# Reviewing a minibinder against ATP synthase subunit epsilon

The target was ATP synthase F1 subunit epsilon from Chloroflexota.

Target sequence: MMADLPERMVLEVVTPEGVVLREKARELLVEASDGWIGILPGHAPLIARLKGGVLEYEGDDGRRHVTIGEGTLKVRPEKVTVLTRTAILR

Starting binder: MKIKILPVPFGDKVYVVFVLFYDDSDEADVFIFDGDDEDDPLAAFTVRSDEWQEEVFEFLEEFFEEQ

Nothing was measured in a laboratory: every structure and outcome here was computed.

## The binder's sheet and N-terminus

Trial 1 considered tyrosine in place of the binder's Leu20, methionine in place of Ala28 and tyrosine in place of Phe31, which greatly worsened predicted binding. Leu20 had rested on target Gly71, and Phe31 on target Val14, Thr15, Pro16 and Leu83. Larger side chains may have crowded these sites, but no reliable complex emerged to show it.

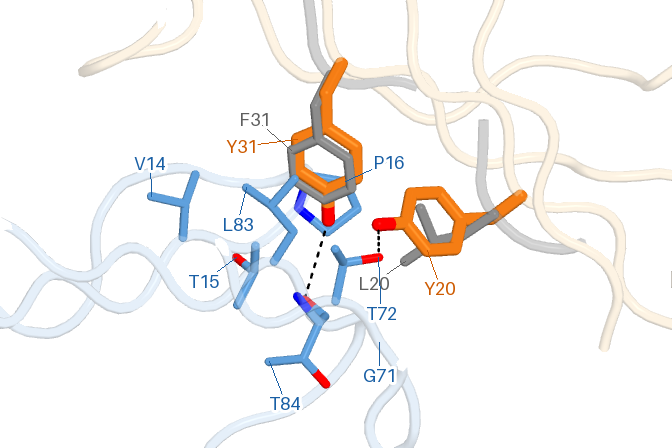
Tyrosines in place of Leu20 and Phe31 near target Gly71, Val14 and Leu83, with old side chains gray, new ones orange and target residues blue. Only one of the repeated predictions is pictured each time, with dashes for its possible hydrogen bonds; a bond that most other predictions lack is treated as absent in the text.

With valine in place of Ile3, serine in place of Ala44 and valine in place of Phe64, trial 2 was predicted to hold the target more tightly. Ser44 still lay against target Pro16 and added hydrogen bonds to the target backbone at Thr15 and Pro16, a plausible source of the gain. Val3 gave up most of isoleucine's contact with target Arg49 and Thr72, and position 64 lay outside the interface. All three changes were carried forward.

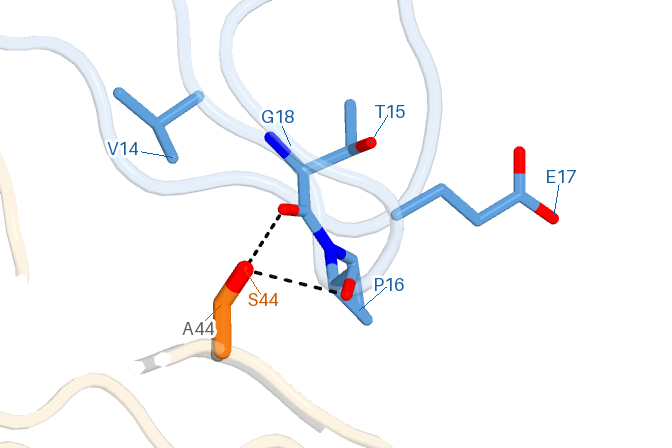
Serine in place of Ala44, beside target Thr15 and Pro16.

The trial 3 variant, with arginine in place of Met1 and valine in place of Ile5, lost much predicted affinity. Met1 had lain against target Arg49, Glu70 and Gly71, and Ile5 against target Ile47. Repulsion from Arg49 or a shorter reach to Ile47 could explain this, though the variant's placement was uncertain.

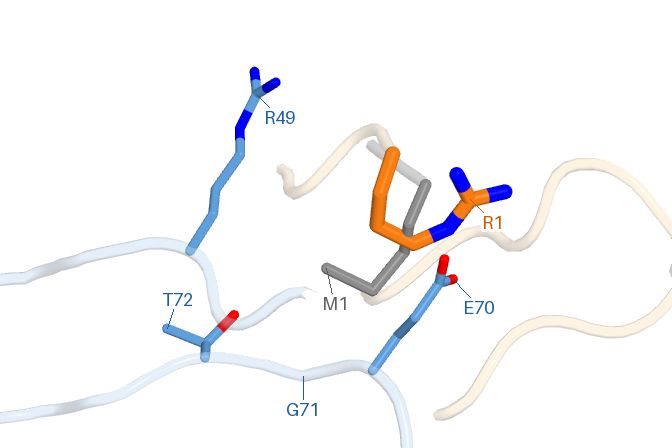
Arginine in place of Met1, near target Arg49, Glu70 and Gly71.

Trial 4 considered valine in place of Ala28, proline in place of Ser44 and lysine in place of Glu65, which worsened modelled binding. Proline still touched target Pro16 but, lacking a hydroxyl, lost serine's hydrogen bonds. That seemed the likeliest cause, since position 28 only grazed target Arg85 and position 65 made no lasting contact.

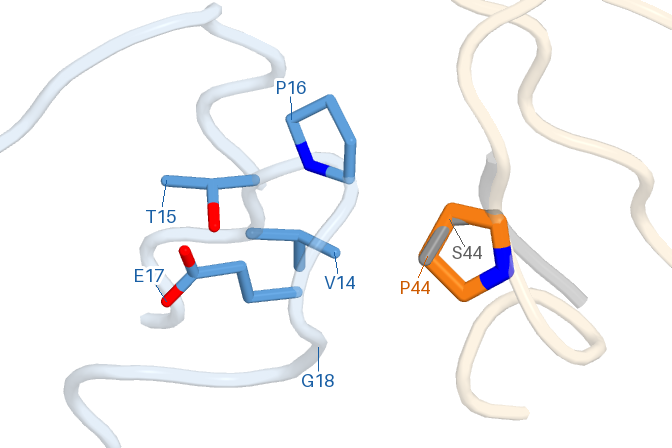
Proline in place of Ser44, beside target Thr15 and Pro16.

With arginine in place of Met1 and threonine in place of Phe45, trial 5 was expected to hold the target far more weakly. No dependable binding mode was found. Phe45 had only brushed target Pro16, so suspicion fell again on putting a positive charge beside target Arg49, although that change was never tested alone.

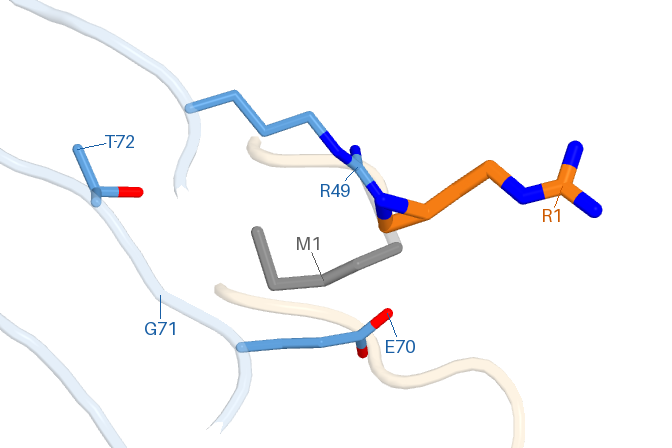
Arginine in place of Met1, with target Arg49, Glu70 and Thr72.

The trial 6 variant, with tyrosine in place of Leu20, glycine in place of Tyr22 and glutamine in place of Asp37, fell sharply in predicted affinity. Glycine removed a ring that had leaned on target Arg85, while tyrosine again added bulk by target Gly71. Asp37 had made a backbone hydrogen bond with target Lys74. The modelled complex was too uncertain to separate these effects.

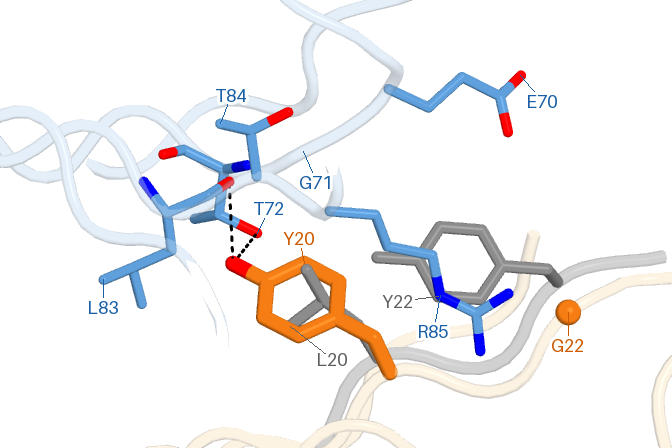
Tyrosine in place of Leu20 and glycine in place of Tyr22, near target Gly71 and Arg85.

## The acidic loops and their neighbours

Trial 7 considered aspartate in place of Ser25, aspartate in place of Glu38 and tryptophan in place of Phe63, which improved predicted binding. Where serine had hardly reached target Arg85, Asp25 formed a salt bridge, and this charge pairing probably helped. Asp38 kept a backbone hydrogen bond with target Lys79 and leaned on that residue instead of target Arg76. Trp63 stayed clear of the target. This became the running best.

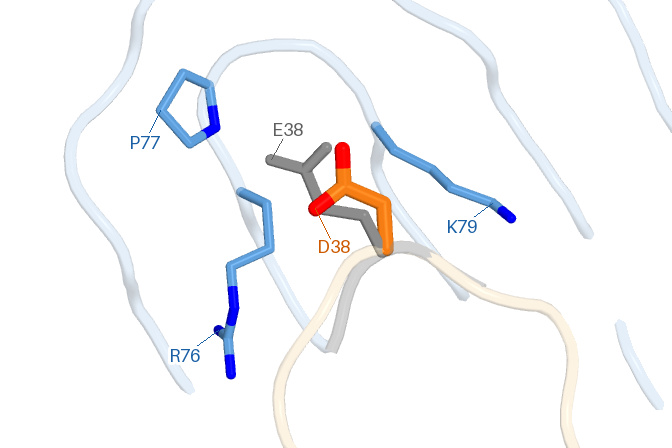
Aspartate in place of Glu38, near target Arg76 and Lys79.

With tryptophan in place of both Asp25 and Asp29, trial 8 was predicted to grip the target far more weakly. Both aspartates had formed salt bridges with target Arg85. Trp25 now lay on target Pro16 and Arg85, and Trp29 spread over target Val14 to Pro16, Leu83 and Thr84. The broader contact apparently could not repay the lost charge pairs and the loosened packing of binder Phe18 and Leu20.

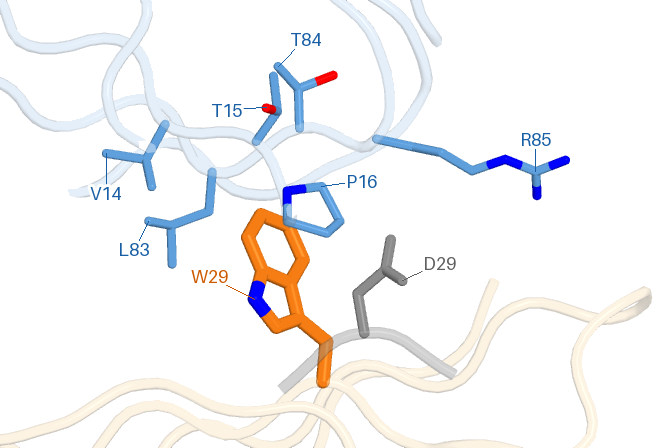
Tryptophan in place of Asp29, near target Pro16, Leu83 and Arg85.

The trial 9 variant, with glycine in place of Asp36, glutamate in place of Asp40 and alanine in place of Ser44, roughly kept its predicted affinity. It lost serine's hydrogen bonds, position 36's backbone bond with target Arg76 and position 40's salt bridge with target Arg22. Binder Asp39 gained a salt bridge with target Lys74, which may have compensated. The changes were not kept.

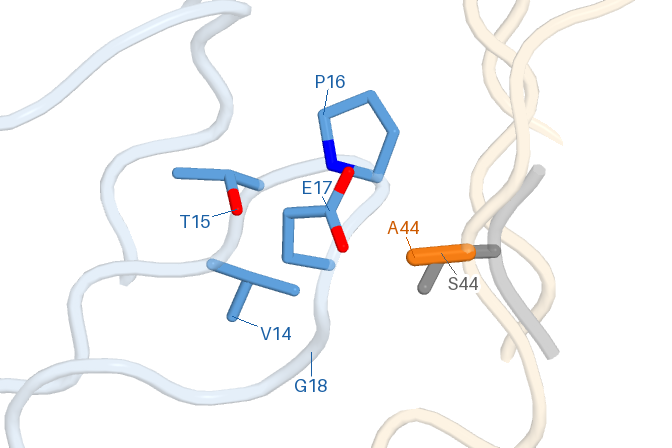
Alanine in place of Ser44, beside target Thr15 and Pro16.

Trial 10 considered asparagine in place of Phe31 and lysine in place of Ser44, which made computed binding far worse. The binder could not be placed with confidence. Small, polar asparagine presumably covered target Val14 and Leu83 poorly, and lysine may have been too long for serine's spot against the target backbone.

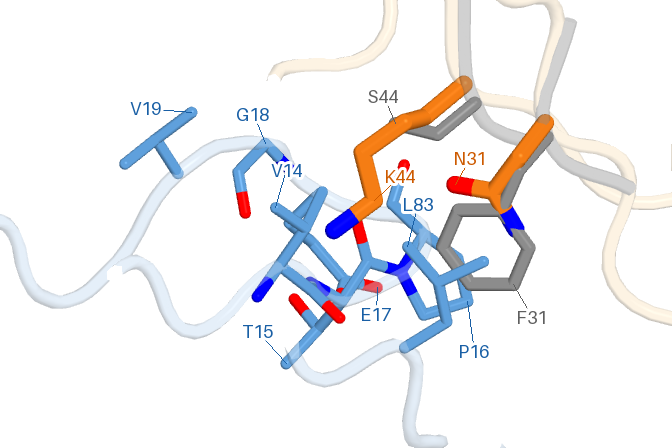
Asparagine in place of Phe31 and lysine in place of Ser44, overlaid on the earlier pose near target Val14, Pro16 and Leu83.

With glutamine in place of Asp37 and tryptophan in place of Asp40, trial 11 was expected to hold the target much more loosely. Asp40 had paired with target Arg22 and Lys79, despite the like charge of target Glu12 nearby. A bulky neutral ring could not supply those salt bridges. No trustworthy structure showed what became of position 37's backbone bond with target Lys74.

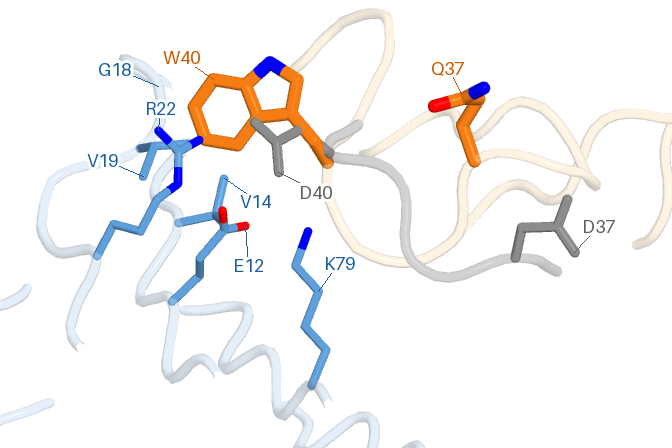
Glutamine in place of Asp37 and tryptophan in place of Asp40, overlaid on the earlier pose near target Glu12, Arg22 and Lys79.

The trial 12 variant, with isoleucine in place of Asp36 and alanine in place of Ser44, lost predicted affinity. Serine's hydrogen bonds disappeared, and position 36 moved its backbone bond from target Arg76 to Lys74. Because the same alanine had been tolerated in trial 9, the difference probably lay in how the loop rearranged.

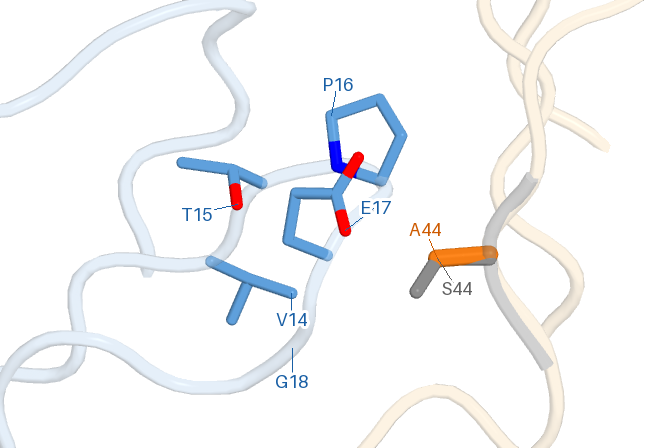
Alanine in place of Ser44, along target Val14 to Gly18.

## The aromatic centre and its rim

Trial 13 considered leucine in place of Phe18, glutamate in place of Asp37 and phenylalanine in place of Thr46, which severely weakened predicted binding. Phe18 had spanned target Ile47, Thr72, Lys74 and Leu83, while Thr46 had just skimmed target Pro16 and Arg85. Leucine may have covered too little, or the new ring intruded, but the complex was too poorly defined to tell.

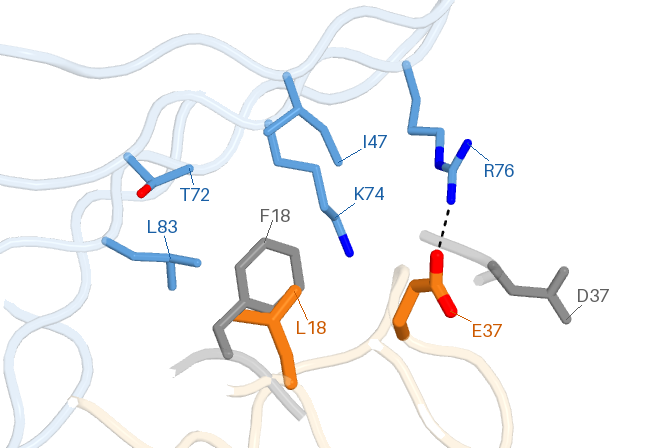
Leucine in place of Phe18 and glutamate in place of Asp37, near target Ile47, Lys74 and Leu83.

With glutamine in place of Phe18 and glycine in place of Asp25, trial 14 was predicted to hold the target far less tightly. Gln18 hydrogen-bonded to target Thr72 but no longer rested on target Ile47 or Lys74, and Gly25 lost the salt bridge with target Arg85. The new polar bond seemed a poor exchange for these losses.

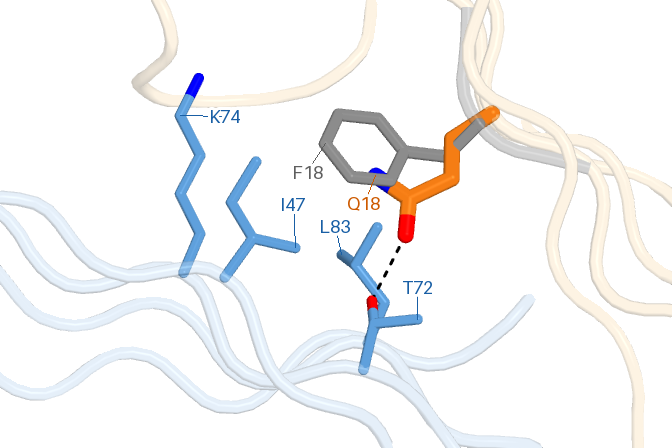
Glutamine in place of Phe18, among target Ile47, Thr72, Lys74 and Leu83.

The trial 15 variant, with glutamine in place of Met1, alanine in place of Phe31 and leucine in place of Phe33, lost a great deal of computed affinity. No convincing arrangement emerged. Both rings had covered target Leu83, so shrinking them probably eroded the hydrophobic centre, and glutamine may have replaced methionine poorly against target Arg49.

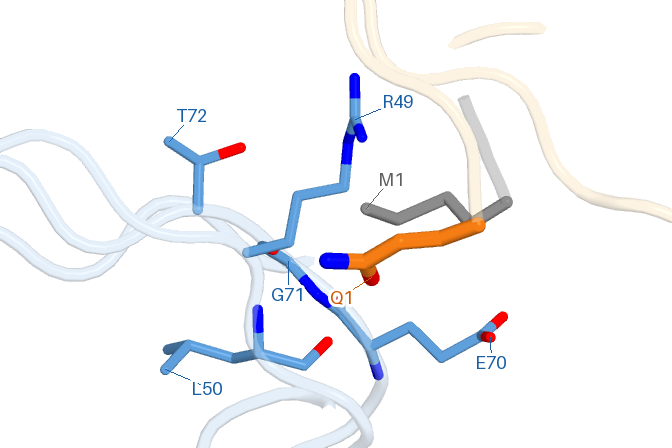
Glutamine in place of Met1, overlaid on the earlier pose near target Arg49, Glu70 and Gly71.

Trial 16 considered tyrosine in place of Phe31, lysine in place of Phe33 and serine in place of Asp40, which greatly worsened modelled binding. Tyr31 preserved the ring's contacts and added a hydrogen bond to the backbone of target Thr84. Lys33, however, let go of target Lys74 and Leu83, perhaps repelled by the former. Ser40 traded salt bridges for hydrogen bonds with target Glu12 and Arg22.

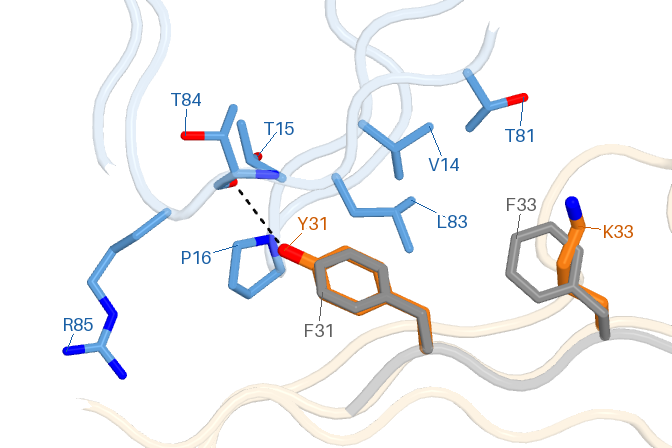
Tyrosine in place of Phe31 and lysine in place of Phe33, near target Thr81, Leu83 and Thr84.

With leucine in place of Pro41 and threonine in place of Val47, trial 17 was predicted to hold the target more tightly. Leu41 sat against target Val14 as proline had, possibly fitting that nonpolar side chain better, while Thr47 made no lasting contact. Backbone bonds with target Lys74, Lys79 and Arg85 were lost elsewhere, so the contacts did not clearly explain the gain. Both changes were kept.

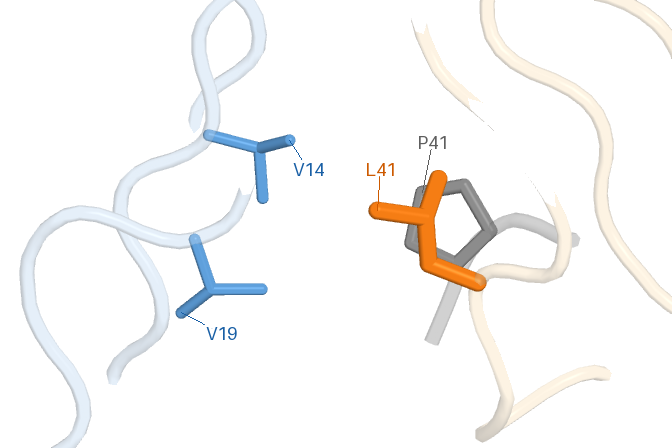
Leucine in place of Pro41, beside target Val14 and Val19.

## The whole interface

The best design combined the changes from trials 2, 7 and 17. Its interface was modelled with confidence, and its predicted binding was far better than at the start.

Final binder: MKVKILPVPFGDKVYVVFVLFYDDDDEADVFIFDGDDDDDLLASFTTRSDEWQEEVFEFLEEWVEEQ

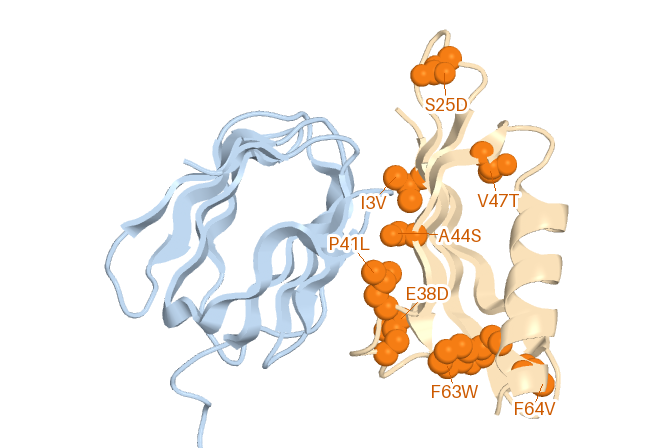
The final complex, with the target pale blue, the binder pale orange and side chains that differ from the start as orange spheres.

The predictions favored an aromatic centre, with binder Phe18, Phe31 and Phe33 gathered around target Leu83. Nonpolar side chains flanked it: Met1, Ile5, Leu20 and Leu41 met target Arg49, Ile47, Gly71 and Val14, respectively. At the edges, they favored aspartates at binder positions 25 and 29 to pair with target Arg85, and a small hydrogen-bonding residue at 44 for the backbone around target Pro16.

They disfavored designs with smaller or charged replacements for the central rings, arginine at binder position 1, tyrosine at 20, proline or lysine at 44, or tryptophan in place of the salt-bridging aspartates. Every trial combined changes, so each preference for a single position remained an inference.